User: The target is a carboxymuconolactone decarboxylase-like domain-containing protein from Pseudomonadota: MSDNSYWDAGYAHMVRMMGPEFAKAMEVNAGSGGFAADVGKMAVEFAFGAVWSRPGLELKHRSAVVIGALIASRQPDELRNHLRFGLNNGLSVEEIQEIIIQTLPYVGFPAVSSALGVAIEVLRERGLDGGMRSAEESGLL

The starting binder is a nanobody: QVQLVESGGGLVQVGGSLRLSCVVSGSVSRILVVGWYRQAPGKRREMVADIIVDTSINYAGSVKGRFTISRDNAKKTSYLQMNNVKPEDTGVYYCRLYSYDDYWGQGTQVTVSS

Computed backbone of the complex, before any changes:
């Protein structure tokens, strides 16, 4: 039936998580032959098609794992993306808050403070921030 | 040329059941995602259930355990079985099919009365 099930599964996850316009842009880039286009193809096939597609863990829990890893590795740009994806996968504002808090004993306050700043920005763009202020906005950092 | 036609909507009493159908007409090569969304007046369209083909079946938390999505590939049809409906399930229900192009139906009204 499917000749490249990893690509199809990965693309389907991208459409669901990121929207069809982003997924189409990635498809165009992956097929372009341009600078490092194969990295985009590997992201679709391997990250989304082979890993995100696995049974045994719900999509929102997979997002929680990725968010935790990105907080620990101090990757704010990718954290911003995966907070957006986590909301699309069904994480609530409260669940995002608890995910960030859960990392505190293991990554420390500076990493958590940075993550809170990113999270508040994402929540604001969705109208979900409820008047939150980051540590920087409150003068704490 | 590809059209999605929903049917089965209507009035249903609280606690009752309803089955929505979505038939695909036209030629579609590779189906990647099949889903049902709903929209209440003044609210954003939200996912109710979807199937990432050959991968997973996903439900919104508010309908998990009450609604079931399924598909019949031979009939090019997807179904949403709605059991134990609640007033908050009222809205326009849209089927979605993604096959590298994104297709939506025109919607079918579901109204839950007490």
């Amino acid at each position: 039936m499917s000749d490249n099930s990893y690509w199809d599964a990965g693309y389907a996850h991208m459409v669901r998580m990121m929207g069809p316009e982003f997924a189409k842009a990635m498809e165009v880039n992956a097929g372009s032959g341009g600078f490092a286009a194969d990295v985009g193809k590997m992201a679709v096939e391997f990250a989304f098609g082979a890993v995100w597609s696995r049974p045994g863990l719900e999509l929102k829990h997979r997002s929680a794992v990725v968010i935790g890893a990105l907080i620990a590795s101090r990757q704010p740009d990718e954290l911003r993306n995966h907070l957006r994806f986590g909301l699309n996968n069904g994480l609530s504002v409260e669940e995002i808050q608890e995910i960030i808090i859960q990392t505190l004993p293991y990554v420390g306050f500076p990493a958590v403070s940075s993550a809170l700043g990113v999270a508040i920005e994402v929540l604001r763009e969705r109208g979900l921030d409820g008047g939150m202020r980051s540590a920087e906005e409150s003068g704490l950092l | 040329q590809v059209q999605l036609v929903e049917s089965g909507g209507g009035l249903v009493q609280v606690g009752g059941s309803l089955r929505l159908s979505c038939v695909v007409s036209g030629s579609v090569s590779r189906i990647l995602v099949v889903g049902w969304y709903r929209q209440a007046p003044g609210k954003r369209r939200e996912m109710v259930a979807d199937i990432i083909v050959d991968t997973s079946i996903n439900y919104a938390g508010s309908v998990k355990g009450r609604f079931t999505i399924s598909r019949d590939n031979a009939k090019k049809t997807s179904y949403l079985q709605m059991n134990n409906v609640k007033p908050e399930d009222t809205g326009v229900y849209y089927c979605r099919l993604y096959s590298y192009d994104d297709y939506w139906g025109q919607g079918t009204q579901v109204t839950v009365s007490s």

Where does it sit?

Reply: Mainly against the target's helix from Asp8 to Arg16, with further contacts around Ser53 to Leu59. Binder Arg30, Asp50 and Lys64 form salt bridges with target Asp8, Arg16 and Glu58, respectively. All structures and binding effects here are computed, not measured. Numbering is sequential along each chain, with no antibody scheme. Replacements are always in the binder, and the residues they touch are the target's.

User: Asp101, in CDR3, has no lasting target contact. Could Asp101Ala boost affinity?

Reply: No, predicted binding stays level. Alanine makes no steady contact either, so the charge seems dispensable. The parent sequence stays.

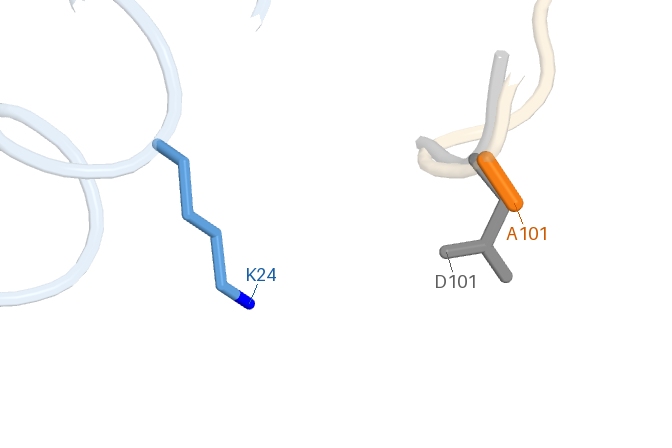
Asp101Ala near target Lys24, with old side chains gray, new ones orange and target residues blue. Here and below, any dashes link polar atoms that lie close in one sampled model; only those that persist from model to model count as bonds in the text.

User: Tyr100, in CDR3, hydrogen-bonds to Trp7 and Asp8 and rests on Tyr11. True or false: with Tyr100Asp, the binder no longer binds as well as the parent sequence.

Reply: False; it is predicted to bind better, and becomes the parent sequence. Aspartate only grazes Pro20, but the pose shifts: binder Leu32 moves from Asp8 to Tyr11, Val33 moves from Ala12 to Arg16, and Thr55 reaches Ala9. Removing the ring may let the binder settle better.

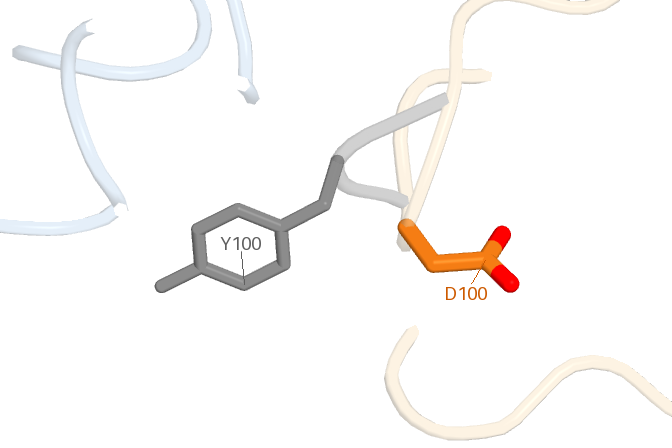
Tyr100Asp, with the old binder laid onto the new pose.

User: Arg96, in CDR3, hydrogen-bonds to the Gly139 backbone. Arg96Leu: good idea or bad idea?

Reply: Neither, really. Predicted binding holds steady, and the parent sequence stays. Leucine has no steady contact, and binder Thr55 loses its Ala9 contact and His13 hydrogen bond. These interactions apparently matter little.

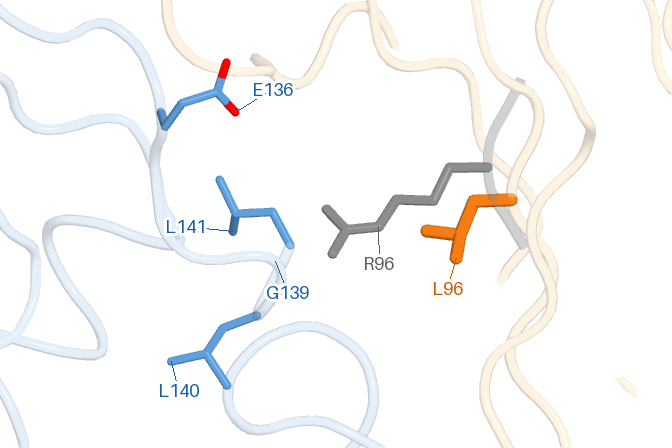
Arg96Leu beside target Glu136, Gly139, Leu140 and Leu141.

User: Ile52, in CDR2, lies against Ala12, His13 and Arg16. Categorise Ile52Gln: affinity-enhancing, affinity-reducing or affinity-neutral.

Reply: Strongly affinity-reducing in the prediction, so it is dropped. No reliable pose emerges. A polar amide probably substitutes poorly for a branched hydrocarbon nestled against the helix.

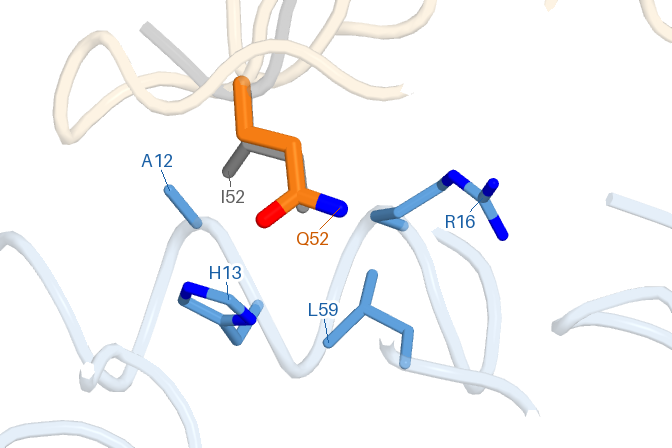
Ile52Gln laid onto the earlier pose, near target Ala12, His13 and Arg16.

User: Val33, in CDR1, contacts Arg16, while Ser56, Asn58 and Asp102 brush His13, Leu59 and Pro20, respectively. Does Val33Ser/Ser56Gln/Asn58Leu/Asp102Gly hurt binding?

Reply: Yes, it is predicted to hurt badly and is discarded. The binder cannot be placed with confidence. Losing valine's nonpolar contact is a plausible cause, but the four replacements cannot be separated.

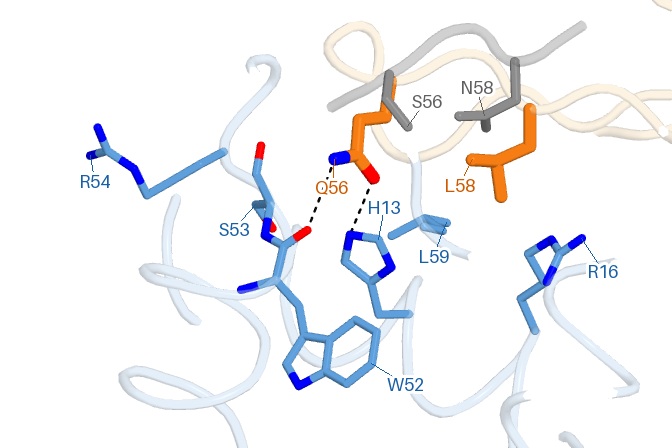
Ser56Gln/Asn58Leu near target His13, Ser53 and Leu59.

User: Does Val33Glu alone, at that same Arg16 contact, compromise recognition?

Reply: Yes, predicted recognition is severely compromised, so valine stays. The pose is unresolved. Glutamate could in principle pair with arginine, but this spot probably needs a compact nonpolar group, and binder Asp50 already supplies a counter-charge.

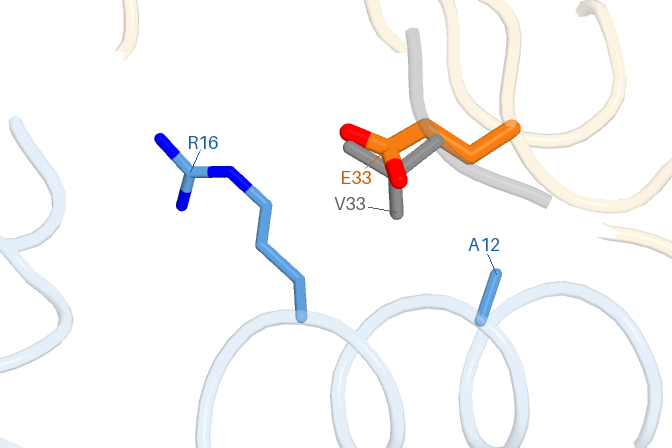
Val33Glu beside target Ala12 and Arg16.

User: Tyr98, in CDR3, leans on Val15, Pro20 and Leu141. Could Tyr98Leu boost affinity?

Reply: Yes, it is expected to boost binding, and is carried forward. Leucine keeps Val15 and Pro20 and gives up Leu141, while binder Thr55 loses its His13 hydrogen bond. An aliphatic chain may fit this nonpolar patch better than a broad ring.

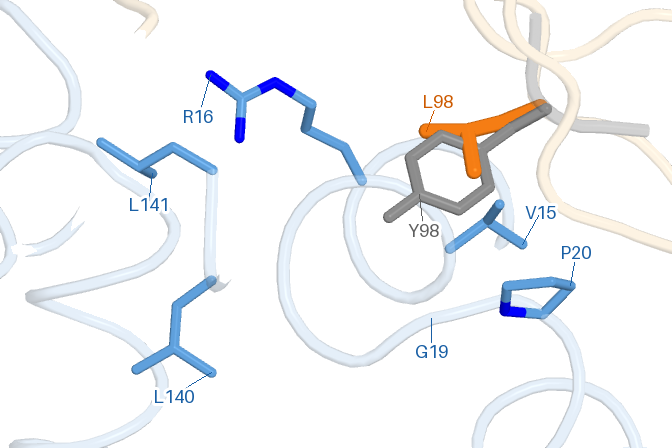
Tyr98Leu near target Val15, Pro20 and Leu141.

User: Val53 has no steady partner, Asn58 skims Leu59, Leu98 touches Val15 and Pro20, and Asp102 skims Pro20. True or false: with Val53Ile/Asn58Ser/Leu98Met/Asp102Thr, the binder binds less well.

Reply: False; modelled binding improves, giving a new parent sequence. The pose shifts, with Ile53 reaching Asp8 and Met98 lying on Val15 and Arg16. Ser58 has no steady contact, and Thr102 still skims Pro20. Binder Thr55 leaves His13 and Ser53, and Arg96 approaches the like-charged Arg16. Better packing along the helix may outweigh those costs, though no single replacement can be credited.

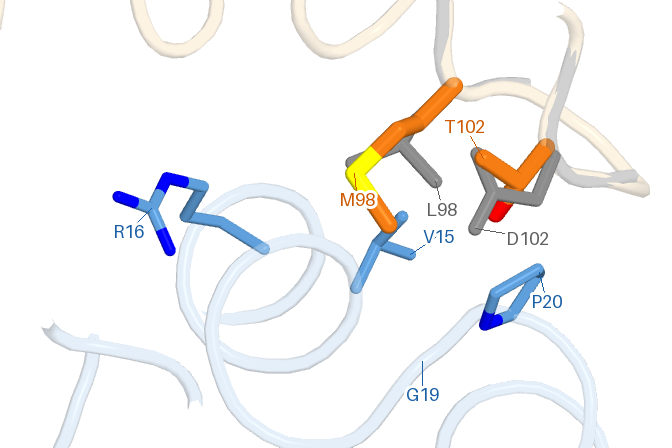
Leu98Met/Asp102Thr near target Val15, Arg16 and Pro20.

User: Ile53 now touches Asp8, Met98 covers Val15 and Arg16, and Asp100 and Thr102 graze Pro20. Ile53Val/Met98Tyr/Asp100Glu/Thr102Asp: good idea or bad idea?

Reply: Bad idea; predicted binding drops sharply, and the parent sequence stays. There is no dependable pose. The returning ring at 98 may fit poorly, although the other replacements could contribute.

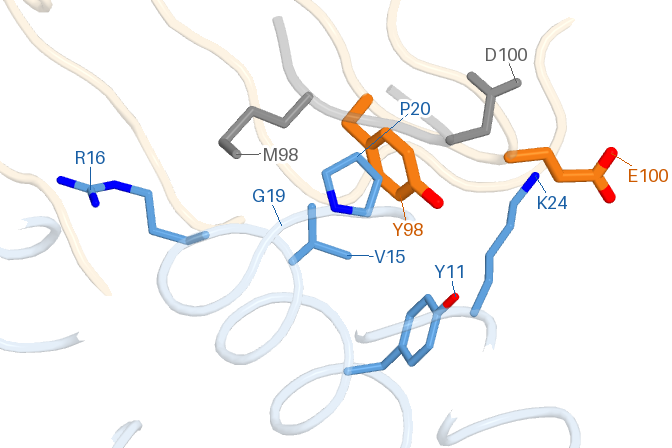
Met98Tyr/Asp100Glu near target Tyr11, Val15 and Pro20.

User: Arg30 and Asp50 bridge to Asp8 and Arg16, Ile52 sits on Ala12, His13 and Arg16, and Ile53 meets Asp8. How would you categorise Arg30Asn/Asp50Tyr/Ile52Lys/Ile53Tyr?

Reply: As heavily affinity-reducing by prediction, and it is not kept. No convincing complex forms. It removes two salt-bridge partners and puts a positive charge near target Arg16, any of which could be costly.

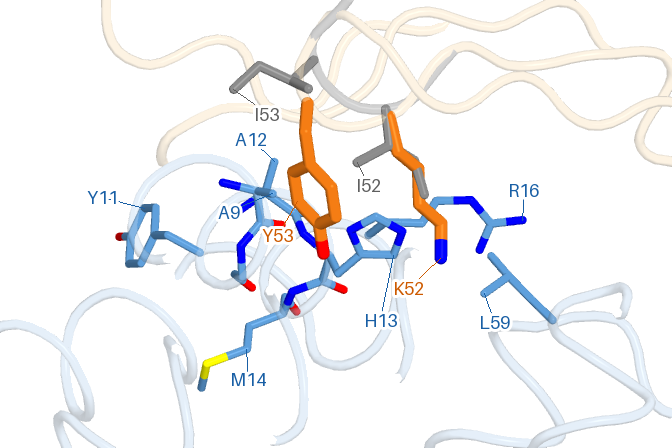
Ile52Lys/Ile53Tyr laid onto the earlier pose, near target Ala9, Ala12, His13 and Arg16.

User: Ser56, in CDR2, lightly touches His13 and Ser53. Does Ser56Ile hurt binding?

Reply: Yes, computed binding is far worse, so serine stays. Isoleucine packs more fully against both residues, so the contacts do not explain the loss.

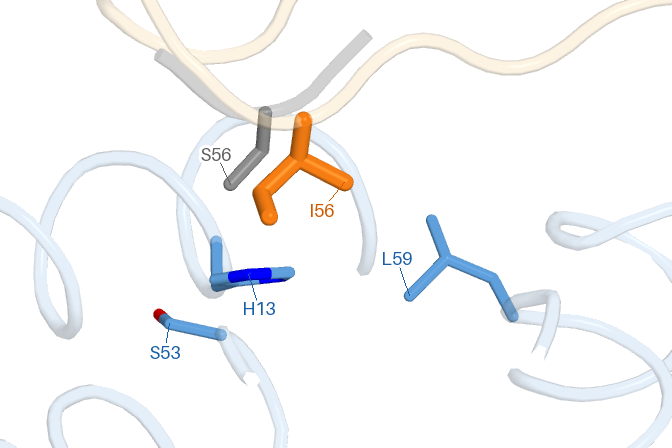
Ser56Ile beside target His13, Ser53 and Leu59.

User: Thr55 and Ile57 have no steady partners, Ile53 touches Asp8, and Met98 touches Val15 and Arg16. Does Ile53Thr/Thr55Arg/Ile57Thr/Met98Tyr compromise recognition?

Reply: Yes, predicted recognition suffers greatly, and the variant is set aside. Its placement is uncertain. Tyr98 is again a suspect, but CDR2 also becomes more polar.

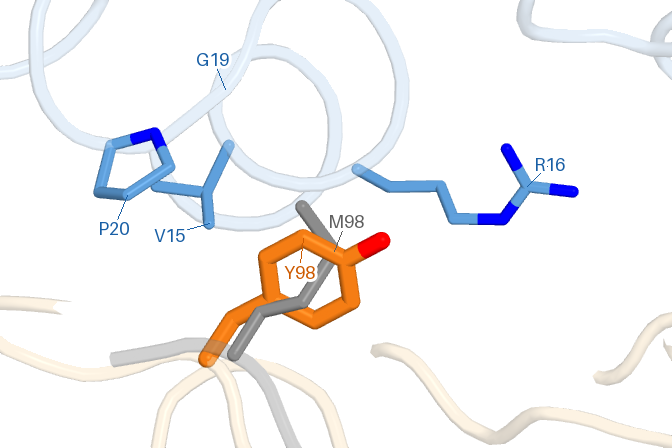
Met98Tyr near target Val15, Arg16 and Pro20.

User: Ser58 and Tyr59 lack steady contacts, Arg96 is near Arg16, and Ser99 brushes Val15 and Pro20. Could Ser58Arg/Tyr59His/Arg96Lys/Ser99Asp boost affinity?

Reply: No, it is predicted to reduce binding, so the parent sequence stands. Arg58 hydrogen-bonds to His13 and the Trp52 backbone and lies against Leu59, but also nears Arg62. His59 grazes Glu58, while Lys96 and Asp99 keep their predecessors' neighbours. Repulsion from target Arg62 may offset the new bonds, though nothing isolates it.

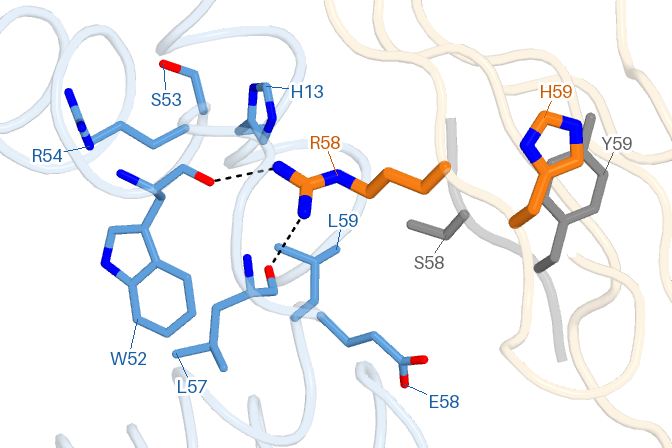
Ser58Arg/Tyr59His near target His13, Trp52, Glu58 and Leu59.

User: Met98 rests on Val15 and Arg16. True or false: with Met98Tyr alone, the binder binds less well.

Reply: True, it is predicted to bind much less well, and methionine stays. The pose shifts, and tyrosine trades Arg16 for Pro20. Binder Ser56 gains a His13 hydrogen bond and Arg96 moves away from Arg16, yet neither compensates. The rigid ring probably seats the binder poorly, which could also account for both combined variants containing Met98Tyr.

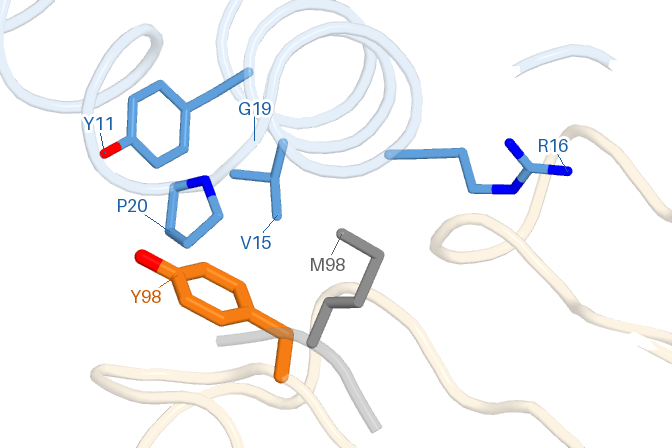
Met98Tyr among target Tyr11, Val15, Arg16 and Pro20.

User: Asp50 pairs with Arg16, Ile52 contacts Ala12, His13 and Arg16, Ile53 touches Asp8, and Arg96 lies near Arg16. Asp50Thr/Ile52Arg/Ile53Leu/Arg96Lys: good idea or bad idea?

Reply: Bad idea; expected affinity falls steeply, and it is not adopted. No trustworthy pose appears. Target Arg16 loses its acidic partner and faces another arginine, a plausible but unisolated cause.

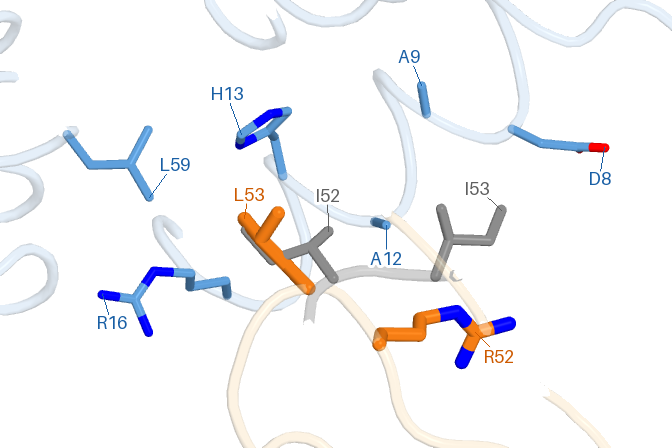
Ile52Arg/Ile53Leu near target Asp8, Ala12, His13 and Arg16.

User: Val34 and Thr55 have no steady contacts, Ser56 skims His13 and Ser53, and Asp101 skims Pro20. Categorise Val34Ile/Thr55Gly/Ser56Ile/Asp101Ser.

Reply: Affinity-enhancing in the prediction, and it becomes the parent sequence. Ile56 now spreads across His13, Ser53, Pro55 and Leu59, and binder Asp54 hydrogen-bonds to His13. Ile34 and Gly55 make no steady contact, and Ser101 still skims Pro20. Ile53 leaves Asp8, and Arg96 withdraws from Arg16. Since Ser56Ile alone fares badly, its companions matter; perhaps glycine lets the loop bend to seat the isoleucine.

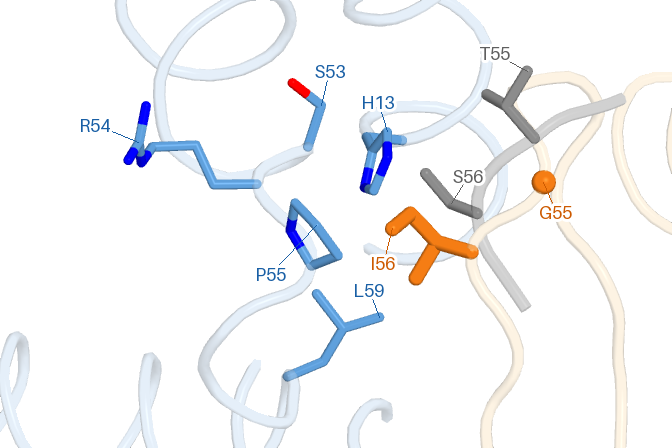
Ser56Ile/Thr55Gly near target His13, Ser53, Pro55 and Leu59.

User: Which design is best overall?

Reply: That last variant, with a confidently modelled interface and far better predicted binding than the start: QVQLVESGGGLVQVGGSLRLSCVVSGSVSRILVIGWYRQAPGKRREMVADIIIDGIISYAGSVKGRFTISRDNAKKTSYLQMNNVKPEDTGVYYCRLMSDSTYWGQGTQVTVSS

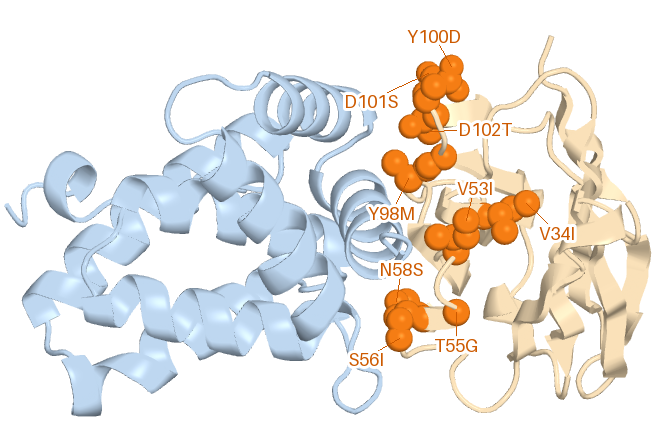
The final complex, with the target pale blue, the binder pale orange and side chains that differ from the start as orange spheres.

User: So what does this target want from a binder?

Reply: The predictions favor nonpolar side chains along the target's Tyr11 to Arg16 stretch: binder Leu32, Val33, Ile52, and methionine or leucine at 98. Around them, the best model pairs binder Arg30 with Asp8, Asp50 with Arg16 and Lys64 with Glu58, while Asp54 bonds to His13 and framework Arg44 rests on Leu128. Aspartate is favored over tyrosine at 100. Isoleucine at 56 is favored only with accompanying replacements, possibly Gly55, and positions 96 and 101 appear tolerant.

The predictions argue against polar or charged residues at 33 and 52, tyrosine at 98 and, more tentatively, losing Asp50 or adding positive charge near target Arg16 and Arg62.